# Designing a nanobody against a bacterial dodecin domain

The target is a dodecin domain-containing protein from bacteria.

Target sequence: MTIARVTEISATSPDSFDDAAKQGIERASKTLRGIKSAWIKDQNVMVEDGKITEFKVNLSVTFVLDD

Starting nanobody, numbered sequentially along the chain: DVQLVESGGGLVQAGGSLRVSCAASGRTSSILTMGWFRQAPGKEREFVAAIKWSDGSTYYADSVKGRFTISRDSAKNTVYLQMNSLKPEDTAVYYCAAADFSYDGGYLPEDFYDYWGQGTQVTVSS

A model of the two together, with the target as the first chain:
């Protein structure tokens, strides 16, 4: 029997939303075992002098508890 | 790139108070979490406190709860650690750390922090 839990993470990247999500999930995997899926709750950018400087994602991560 | 500079360490008598600070500079818009760690001689570095940059939520190690307070000045990109009721076992080098990541389930393990300061010595004499 498998029990699923949900938690929220955030991550930033100077390159893209895709990279921010990849980095966020990779880091979350060090703490949360059994990550199965995540849905993107928010996407934001930081802007300086009319240029995007950071891409931020907020993810709701679903992970599985053993037993 | 992000640089972190600690200040405010020193020698203090047991039962006394001290405040250390950490100023962040450079690409500070990437930072989502800032925190403090400490390392006593002969021991592994341990978590002390952290603050989530977006909403100011705080997290503390059990050994310091009720005695230490982490706070921030977002206009100056600075975090503070107010240390009250100091004990000799609080003697350590205190490191500021920052991460491009945040997690709602609690504190972040040490290896999640991307940027580290040089440390400031806090010595508590009996």
């Amino acid at each position: 029997m498998t029990i699923a839990r949900v938690t929220e993470i955030s991550a930033t990247s100077p390159d893209s939303f895709d990279d921010a999500a990849k980095q966020g999930i990779e880091r979350a995997s060090k703490t949360l075992r059994g990550i199965k899926s995540a849905w993107i709750k928010d996407q934001n950018v930081m802007v300086e002098d009319g240029k995007i400087t950071e891409f931020k994602v907020n993810l709701s991560v679903t992970f599985v508890l053993d037993d | 790139d992000v640089q972190l500079v600690e200040s405010g360490g020193g020698l203090v008598q047991a039962g006394g108070s001290l405040r250390v600070s950490c100023a962040a500079s450079g690409r500070t818009s990437s930072i989502l979490t800032m925190g403090w760690f400490r390392q006593a001689p002969g021991k592994e570095r341990e978590f002390v406190a952290a603050i989530k940059w977006s909403d100011g939520s705080t997290y503390y190690a059990d050994s310091v709860k009720g005695r230490f307070t982490i706070s921030r000045d977002s206009a100056k990109n600075t975090v503070y650690l107010q240390m009250n009721s100091l004990k000799p076992e609080d003697t350590a080098v205190y490191y500021c750390a920052a991460a491009d990541f945040s997690y709602d389930g609690g504190y972040l393990p040490e290896d999640f922090y991307d940027y580290w300061g040089q440390g400031t010595q806090v010595t508590v004499s009996s």

Nothing here was measured in a lab: the structures and all effects on binding are a model's predictions.

## CDR3 between strand and helix

The first variant makes the change F101->M in the nanobody's CDR3, and predicted binding is reduced. F101 lies against I9 on a target strand and G24, R27 and A28 on a target helix. Glycine and alanine leave room on a helix surface, which a flat ring can cover well. With methionine, the model cannot place the binder reliably, suggesting that a flexible hydrophobic chain is a poor substitute for that ring.

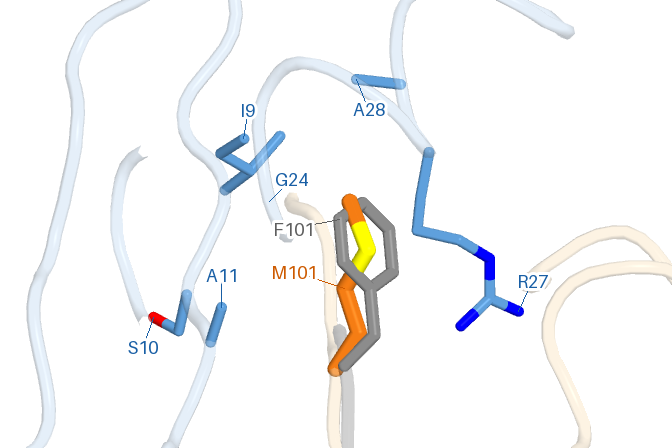
F101->M beside target I9, G24, R27 and A28, with the old side chain in gray, the new one in orange and target residues in blue. Dashes in these pictures mark polar contacts in a single prediction; only those that persist from model to model count as bonds in the text.

Y103->Q, two residues along, comes out ahead in the prediction. The tyrosine rests against the target's T7 and L32, whereas glutamine only grazes E8 and I9. A slimmer polar side chain may be easier to accommodate here, though such light contacts do not explain the gain. This variant becomes the current lead.

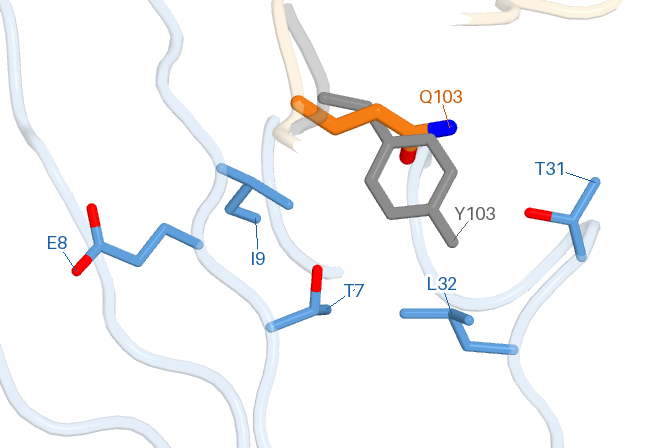
Y103->Q with target T7, E8, I9, T31 and L32.

## Loop contacts on the sheet and helix

In CDR1, R27->Y reduces predicted binding. The binder's arginine touches the target's P14 and forms a salt bridge with E54. Tyrosine sits against T53 and E54, hydrogen bonding to the backbone of the first and to the second, but it has no positive charge. Neutral hydrogen bonds apparently do not make up for the ion pair, and R27 stays.

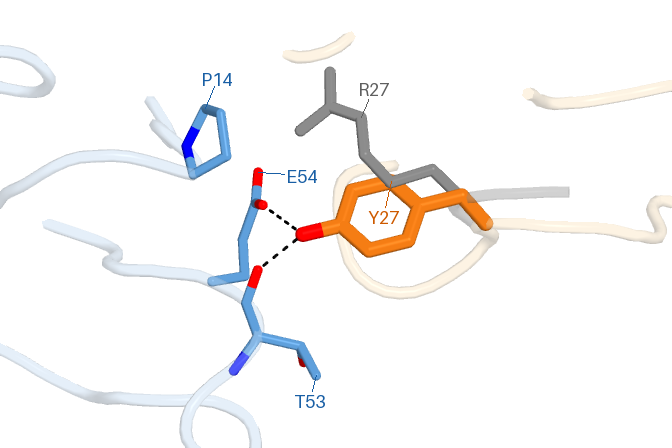
R27->Y with target P14, T53 and E54.

With F112->T, back in CDR3, predicted binding is improved. The phenylalanine lies along the target helix at R27, K30 and T31. Threonine keeps the backbone hydrogen bond to target R27 and still touches R27 and K30, but leaves T31.

The binder's Q103 now hydrogen bonds to that T31, and its D111 gains a backbone hydrogen bond to target K30. The smaller side chain probably lets its neighbors settle against the helix. The current lead now carries Y103->Q/F112->T.

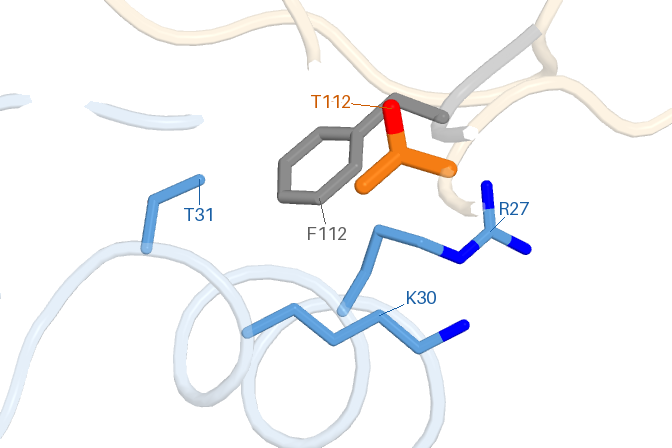
F112->T with target R27, K30 and T31.

L32->Y in CDR1 falls far behind in the prediction. Leucine and tyrosine both contact S10, A11, T12 and K56 on the target's sheet, so the differences lie around them. The binder's S30 and D100 lose their backbone hydrogen bonds to T12, and S30 parts from E54. In exchange, binder S29 gains a backbone hydrogen bond to K56 and D100 leans on T12. The bulkier ring seems to push both loops out of their bonding positions.

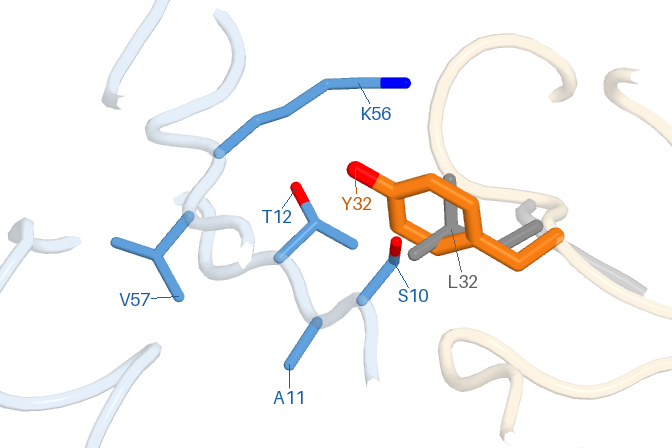
L32->Y with target S10, A11, T12, K56 and V57.

Predicted binding is essentially unchanged by D114->I in CDR3. The aspartate forms a salt bridge with the target's R27, which isoleucine only brushes, and the binder's T112 also slips away from target K30. However, binder D100 takes up a salt bridge with the same arginine, which may offset the loss. The current lead keeps D114.

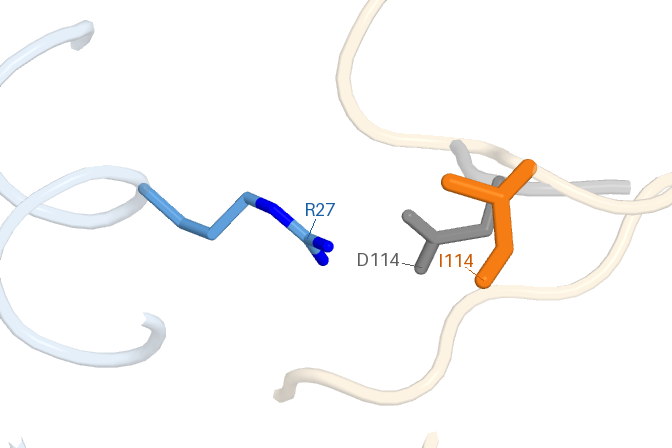
D114->I with target R27.

## The edge of the target strand

The D104->L variant comes out behind in the prediction. In CDR3, D104 pairs backbone to backbone with the target's E8 and rests against it, bringing two negative charges close. Leucine removes that repulsion and keeps the backbone bond, but loses the other contact with E8. Relieving a like-charge pair is not enough here, perhaps because a hydrophobic group is poorly suited to this polar spot.

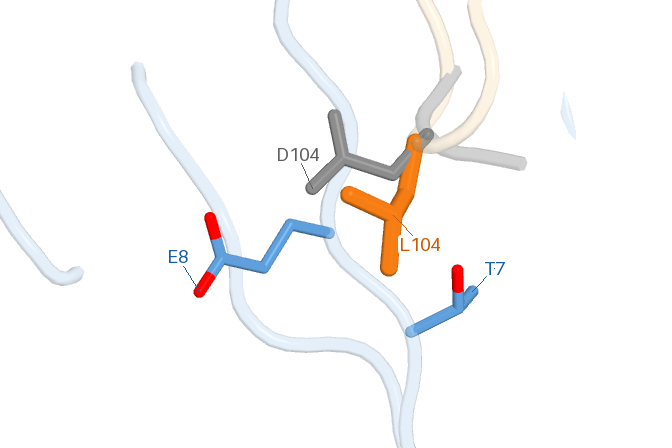
D104->L with target T7 and E8.

D104->E keeps the charge and leaves predicted binding about level. Glutamate preserves the backbone pairing and the contact with E8, and its longer side chain adds hydrogen bonds to the target's T7 and the E8 backbone. These bring no net gain, possibly because water would otherwise satisfy the same groups. D104 remains in place.

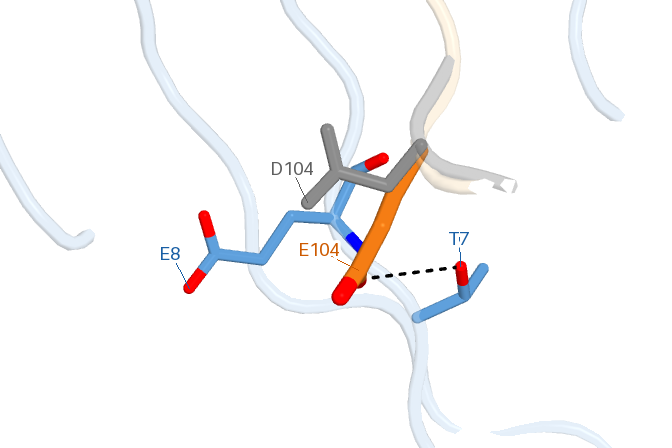
D104->E with target T7 and E8.

## Side chains at 101, 27 and 103

F101->S sharply reduces predicted binding. Serine is polar and much too short to span the space from the target's I9 to G24, R27 and A28, as the ring does. The model finds no dependable arrangement for the complex, consistent with the loss of a hydrophobic anchor.

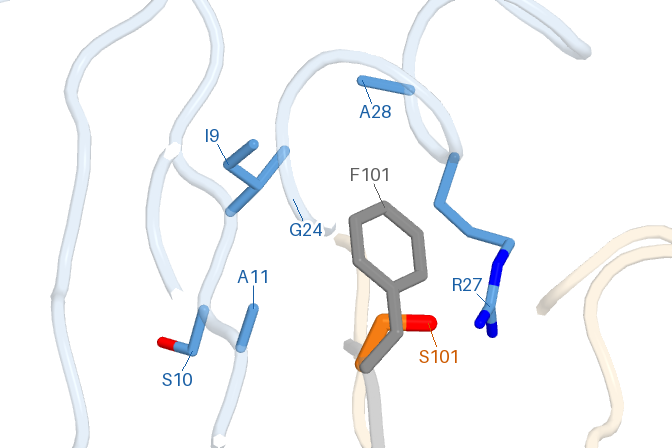
F101->S, laid onto the earlier design's pose, with target I9, G24, R27 and A28.

The prediction puts the CDR1 change R27->L behind the current lead. Leucine holds no lasting contact with the target, giving up both P14 and the salt bridge to E54, while the binder's T112 loses touch with target K30. Tyrosine makes contacts from this position and leucine does not, yet both trail arginine. The shared loss of positive charge is a likely reason.

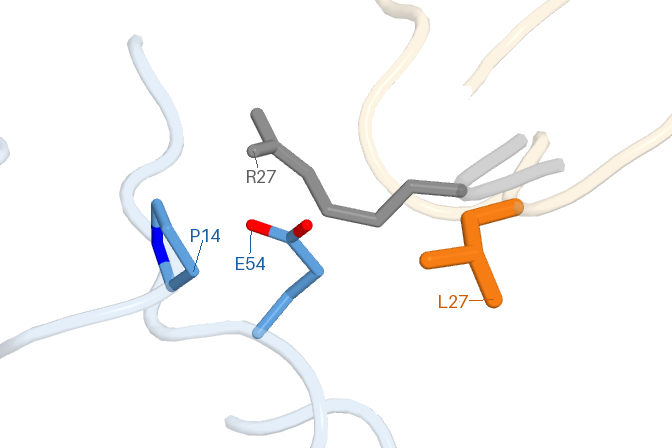
R27->L with target P14 and E54.

For F101->D, predicted binding is greatly reduced. Aspartate might look like a partner for the target's R27, but the phenylalanine it replaces also covers I9, G24 and A28. Burying a charge against that nonpolar surface would be costly. The binder's position is too uncertain to read any new contacts.

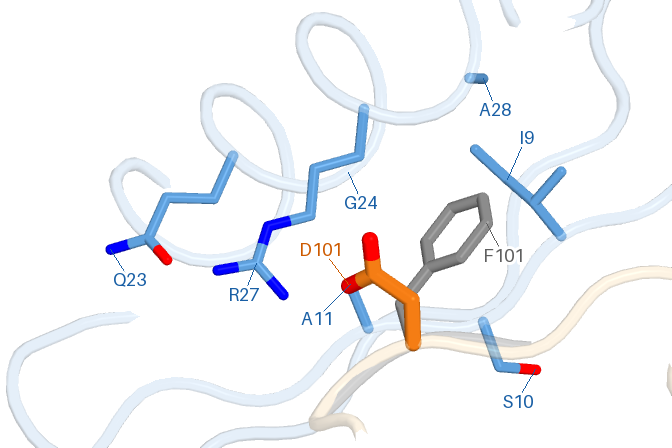
F101->D with target I9, Q23, G24, R27 and A28.

Q103->Y restores the original tyrosine, now alongside T112, and comes out behind in the prediction. In the current lead, glutamine lies against the target's I9 and hydrogen bonds to T31. Tyrosine trades these interactions for contact with T7, T31 and L32. Glutamine is thus preferred with either phenylalanine or threonine at 112, even though the ring touches more of the target.

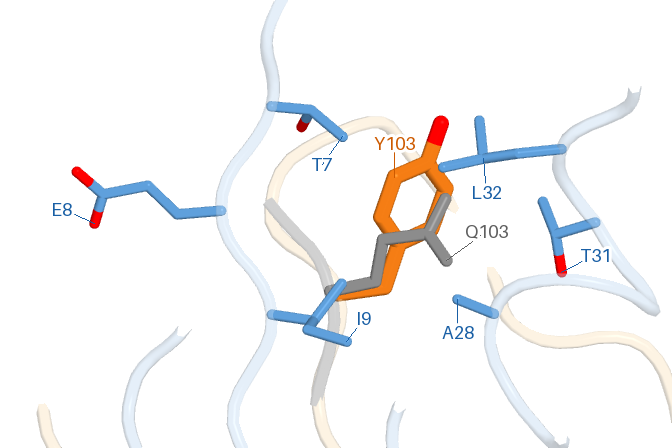
Q103->Y with target T7, I9, T31 and L32.

A smaller residue at the same position, Q103->V, reduces predicted binding by a wide margin. Valine still meets the target's I9 but cannot hydrogen bond to T31. Tyrosine lacks that bond too and suffers less, so valine's short, branched shape may add to the cost. Glutamine appears to offer a useful combination of reach and a polar tip.

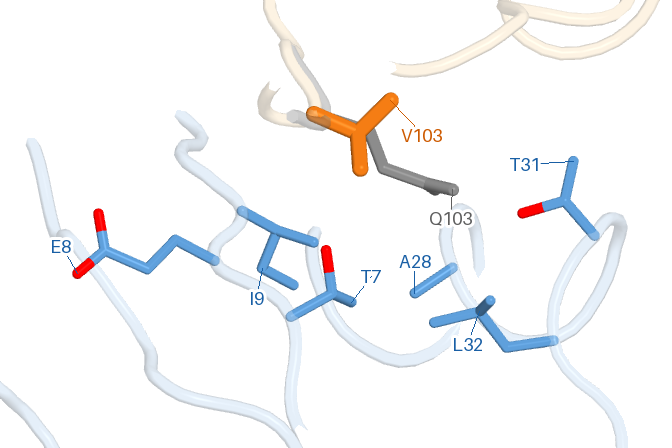
Q103->V with target I9, A28, T31 and L32.

F101->L lands well behind the current lead in the prediction. Leucine is hydrophobic, but it is shorter than phenylalanine and has no flat face to lay over the target's I9, G24, R27 and A28. The model fails to settle on a placement for this variant. Shape and size seem to matter here as well as hydrophobicity.

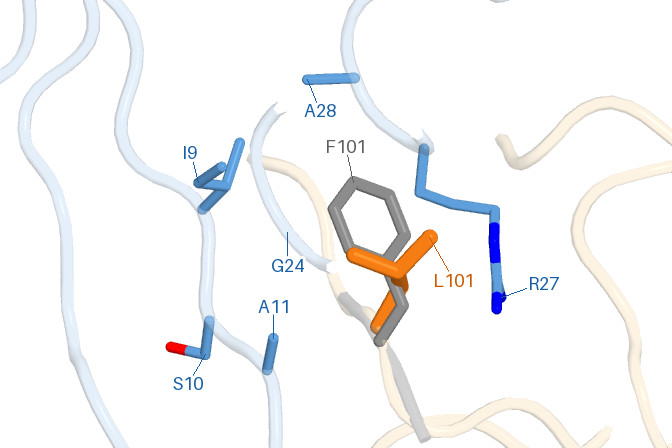
F101->L, laid onto the earlier design's pose, with target I9, G24, R27 and A28.

## CDR3 along the helix

Predicted binding is reduced by T112->Y. Tyrosine keeps threonine's interactions with the target's R27 and K30, and adds hydrogen bonds to T31 and the R27 backbone. Its neighbors give ground, though: binder Q103 loses its hydrogen bond to T31, P109 loses contact with T31, and D111 loses its backbone bond to K30.

This largely reverses what F112->T achieved. With either aromatic residue at 112, the ring takes up T31, apparently at the expense of the rest of the loop.

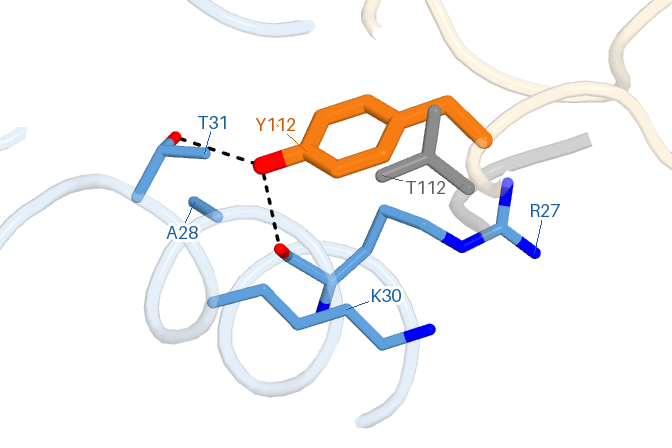
T112->Y with target R27, A28, K30 and T31.

Next door, D111->S makes no real difference to predicted binding. Aspartate and serine both hydrogen bond to the target's K30 through their backbone. That bond needs no particular side chain, which probably explains why the charge can go. The current lead retains D111.

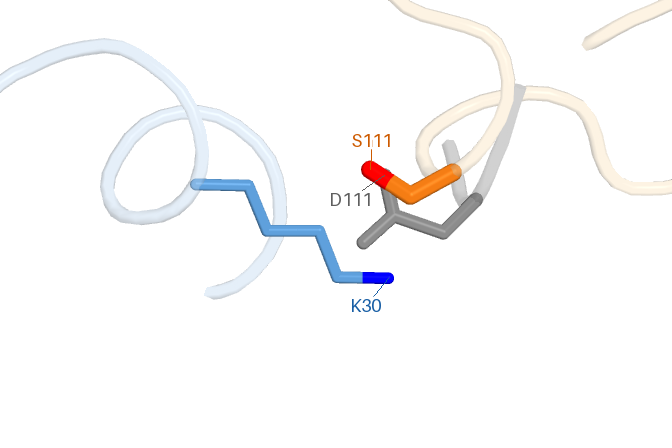
D111->S with target K30.

## CDR3 beside the strand

The charge reversal D100->R improves predicted binding. Arginine keeps the backbone pairing that aspartate makes with the target's T12, and shows no new contact of its own. Elsewhere, the binder's R27 gains a hydrogen bond to the backbone of target T53 and leaves P14, while T112 loses contact with target K30. The effect may be indirect, as these small shifts do not clearly account for it. R100 joins Q103 and T112 in the current lead.

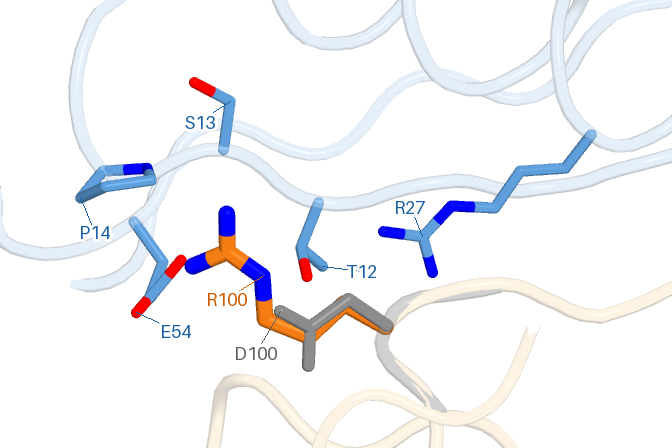
D100->R with target T12, S13, P14, R27 and E54.

With R100 beside it, F101->L greatly reduces predicted binding. This time the model does place the binder. Leucine reaches the target's I9, G24 and R27 but misses A28, and the binder's T112 no longer rests against target R27. The smaller side chain seems to leave the site underfilled and loosen the loop's fit along the helix, so F101 stays.

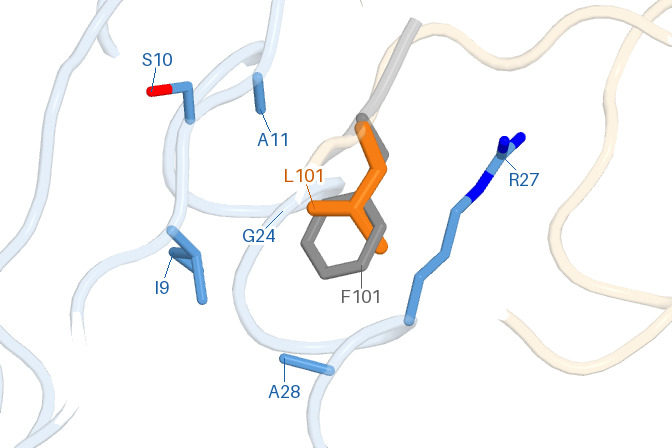
F101->L in the R100 design, with target I9, G24, R27 and A28.

## The complete interface

The best design overall carries D100->R/Y103->Q/F112->T. It comes out far ahead of the starting nanobody in the prediction, and its interface is modelled with confidence.

Final sequence: DVQLVESGGGLVQAGGSLRVSCAASGRTSSILTMGWFRQAPGKEREFVAAIKWSDGSTYYADSVKGRFTISRDSAKNTVYLQMNSLKPEDTAVYYCAAARFSQDGGYLPEDTYDYWGQGTQVTVSS

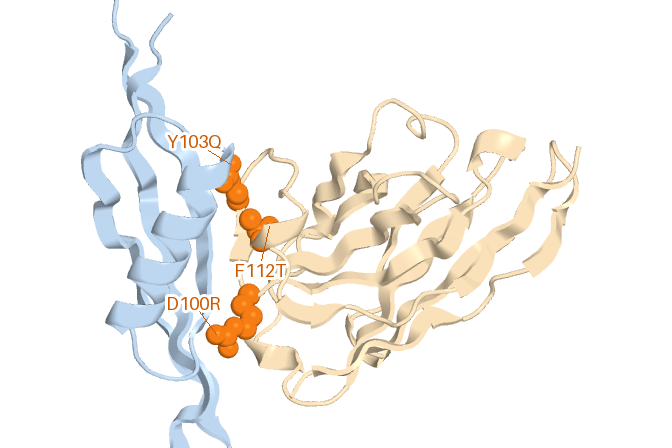
The whole final complex, with the target in pale blue, the binder in pale orange and the side chains that differ from the start as orange spheres.

## What this target wants from a binder

The predictions favor a CDR3 that runs along the target's strand like an extra strand of the sheet, with binder positions 100, 102 and 104 pairing backbone to backbone with T12, S10 and E8. Arginine is preferred to aspartate at 100. At 104, aspartate and glutamate do about equally well despite the nearby E8, and leucine does worse.

Between strand and helix, the model strongly favors phenylalanine at 101, covering the target's I9, G24, R27 and A28. Methionine, leucine, serine and aspartate all lower predicted binding. At 103 it prefers glutamine, which reaches target I9 and T31, over tyrosine and especially valine.

Along the helix, a small threonine at 112 is favored over aromatic rings, which appear to displace its neighbors. Binder D111 and D114 form salt bridges with target K30 and R27 in the final model, but each tolerated an uncharged replacement in an earlier lead.

In CDR1, the predictions favor arginine at 27, paired with the target's E54, and leucine at 32 against the sheet. The changes to avoid there are removing the charge at 27 and adding a bulky ring at 32, which costs backbone hydrogen bonds to target T12.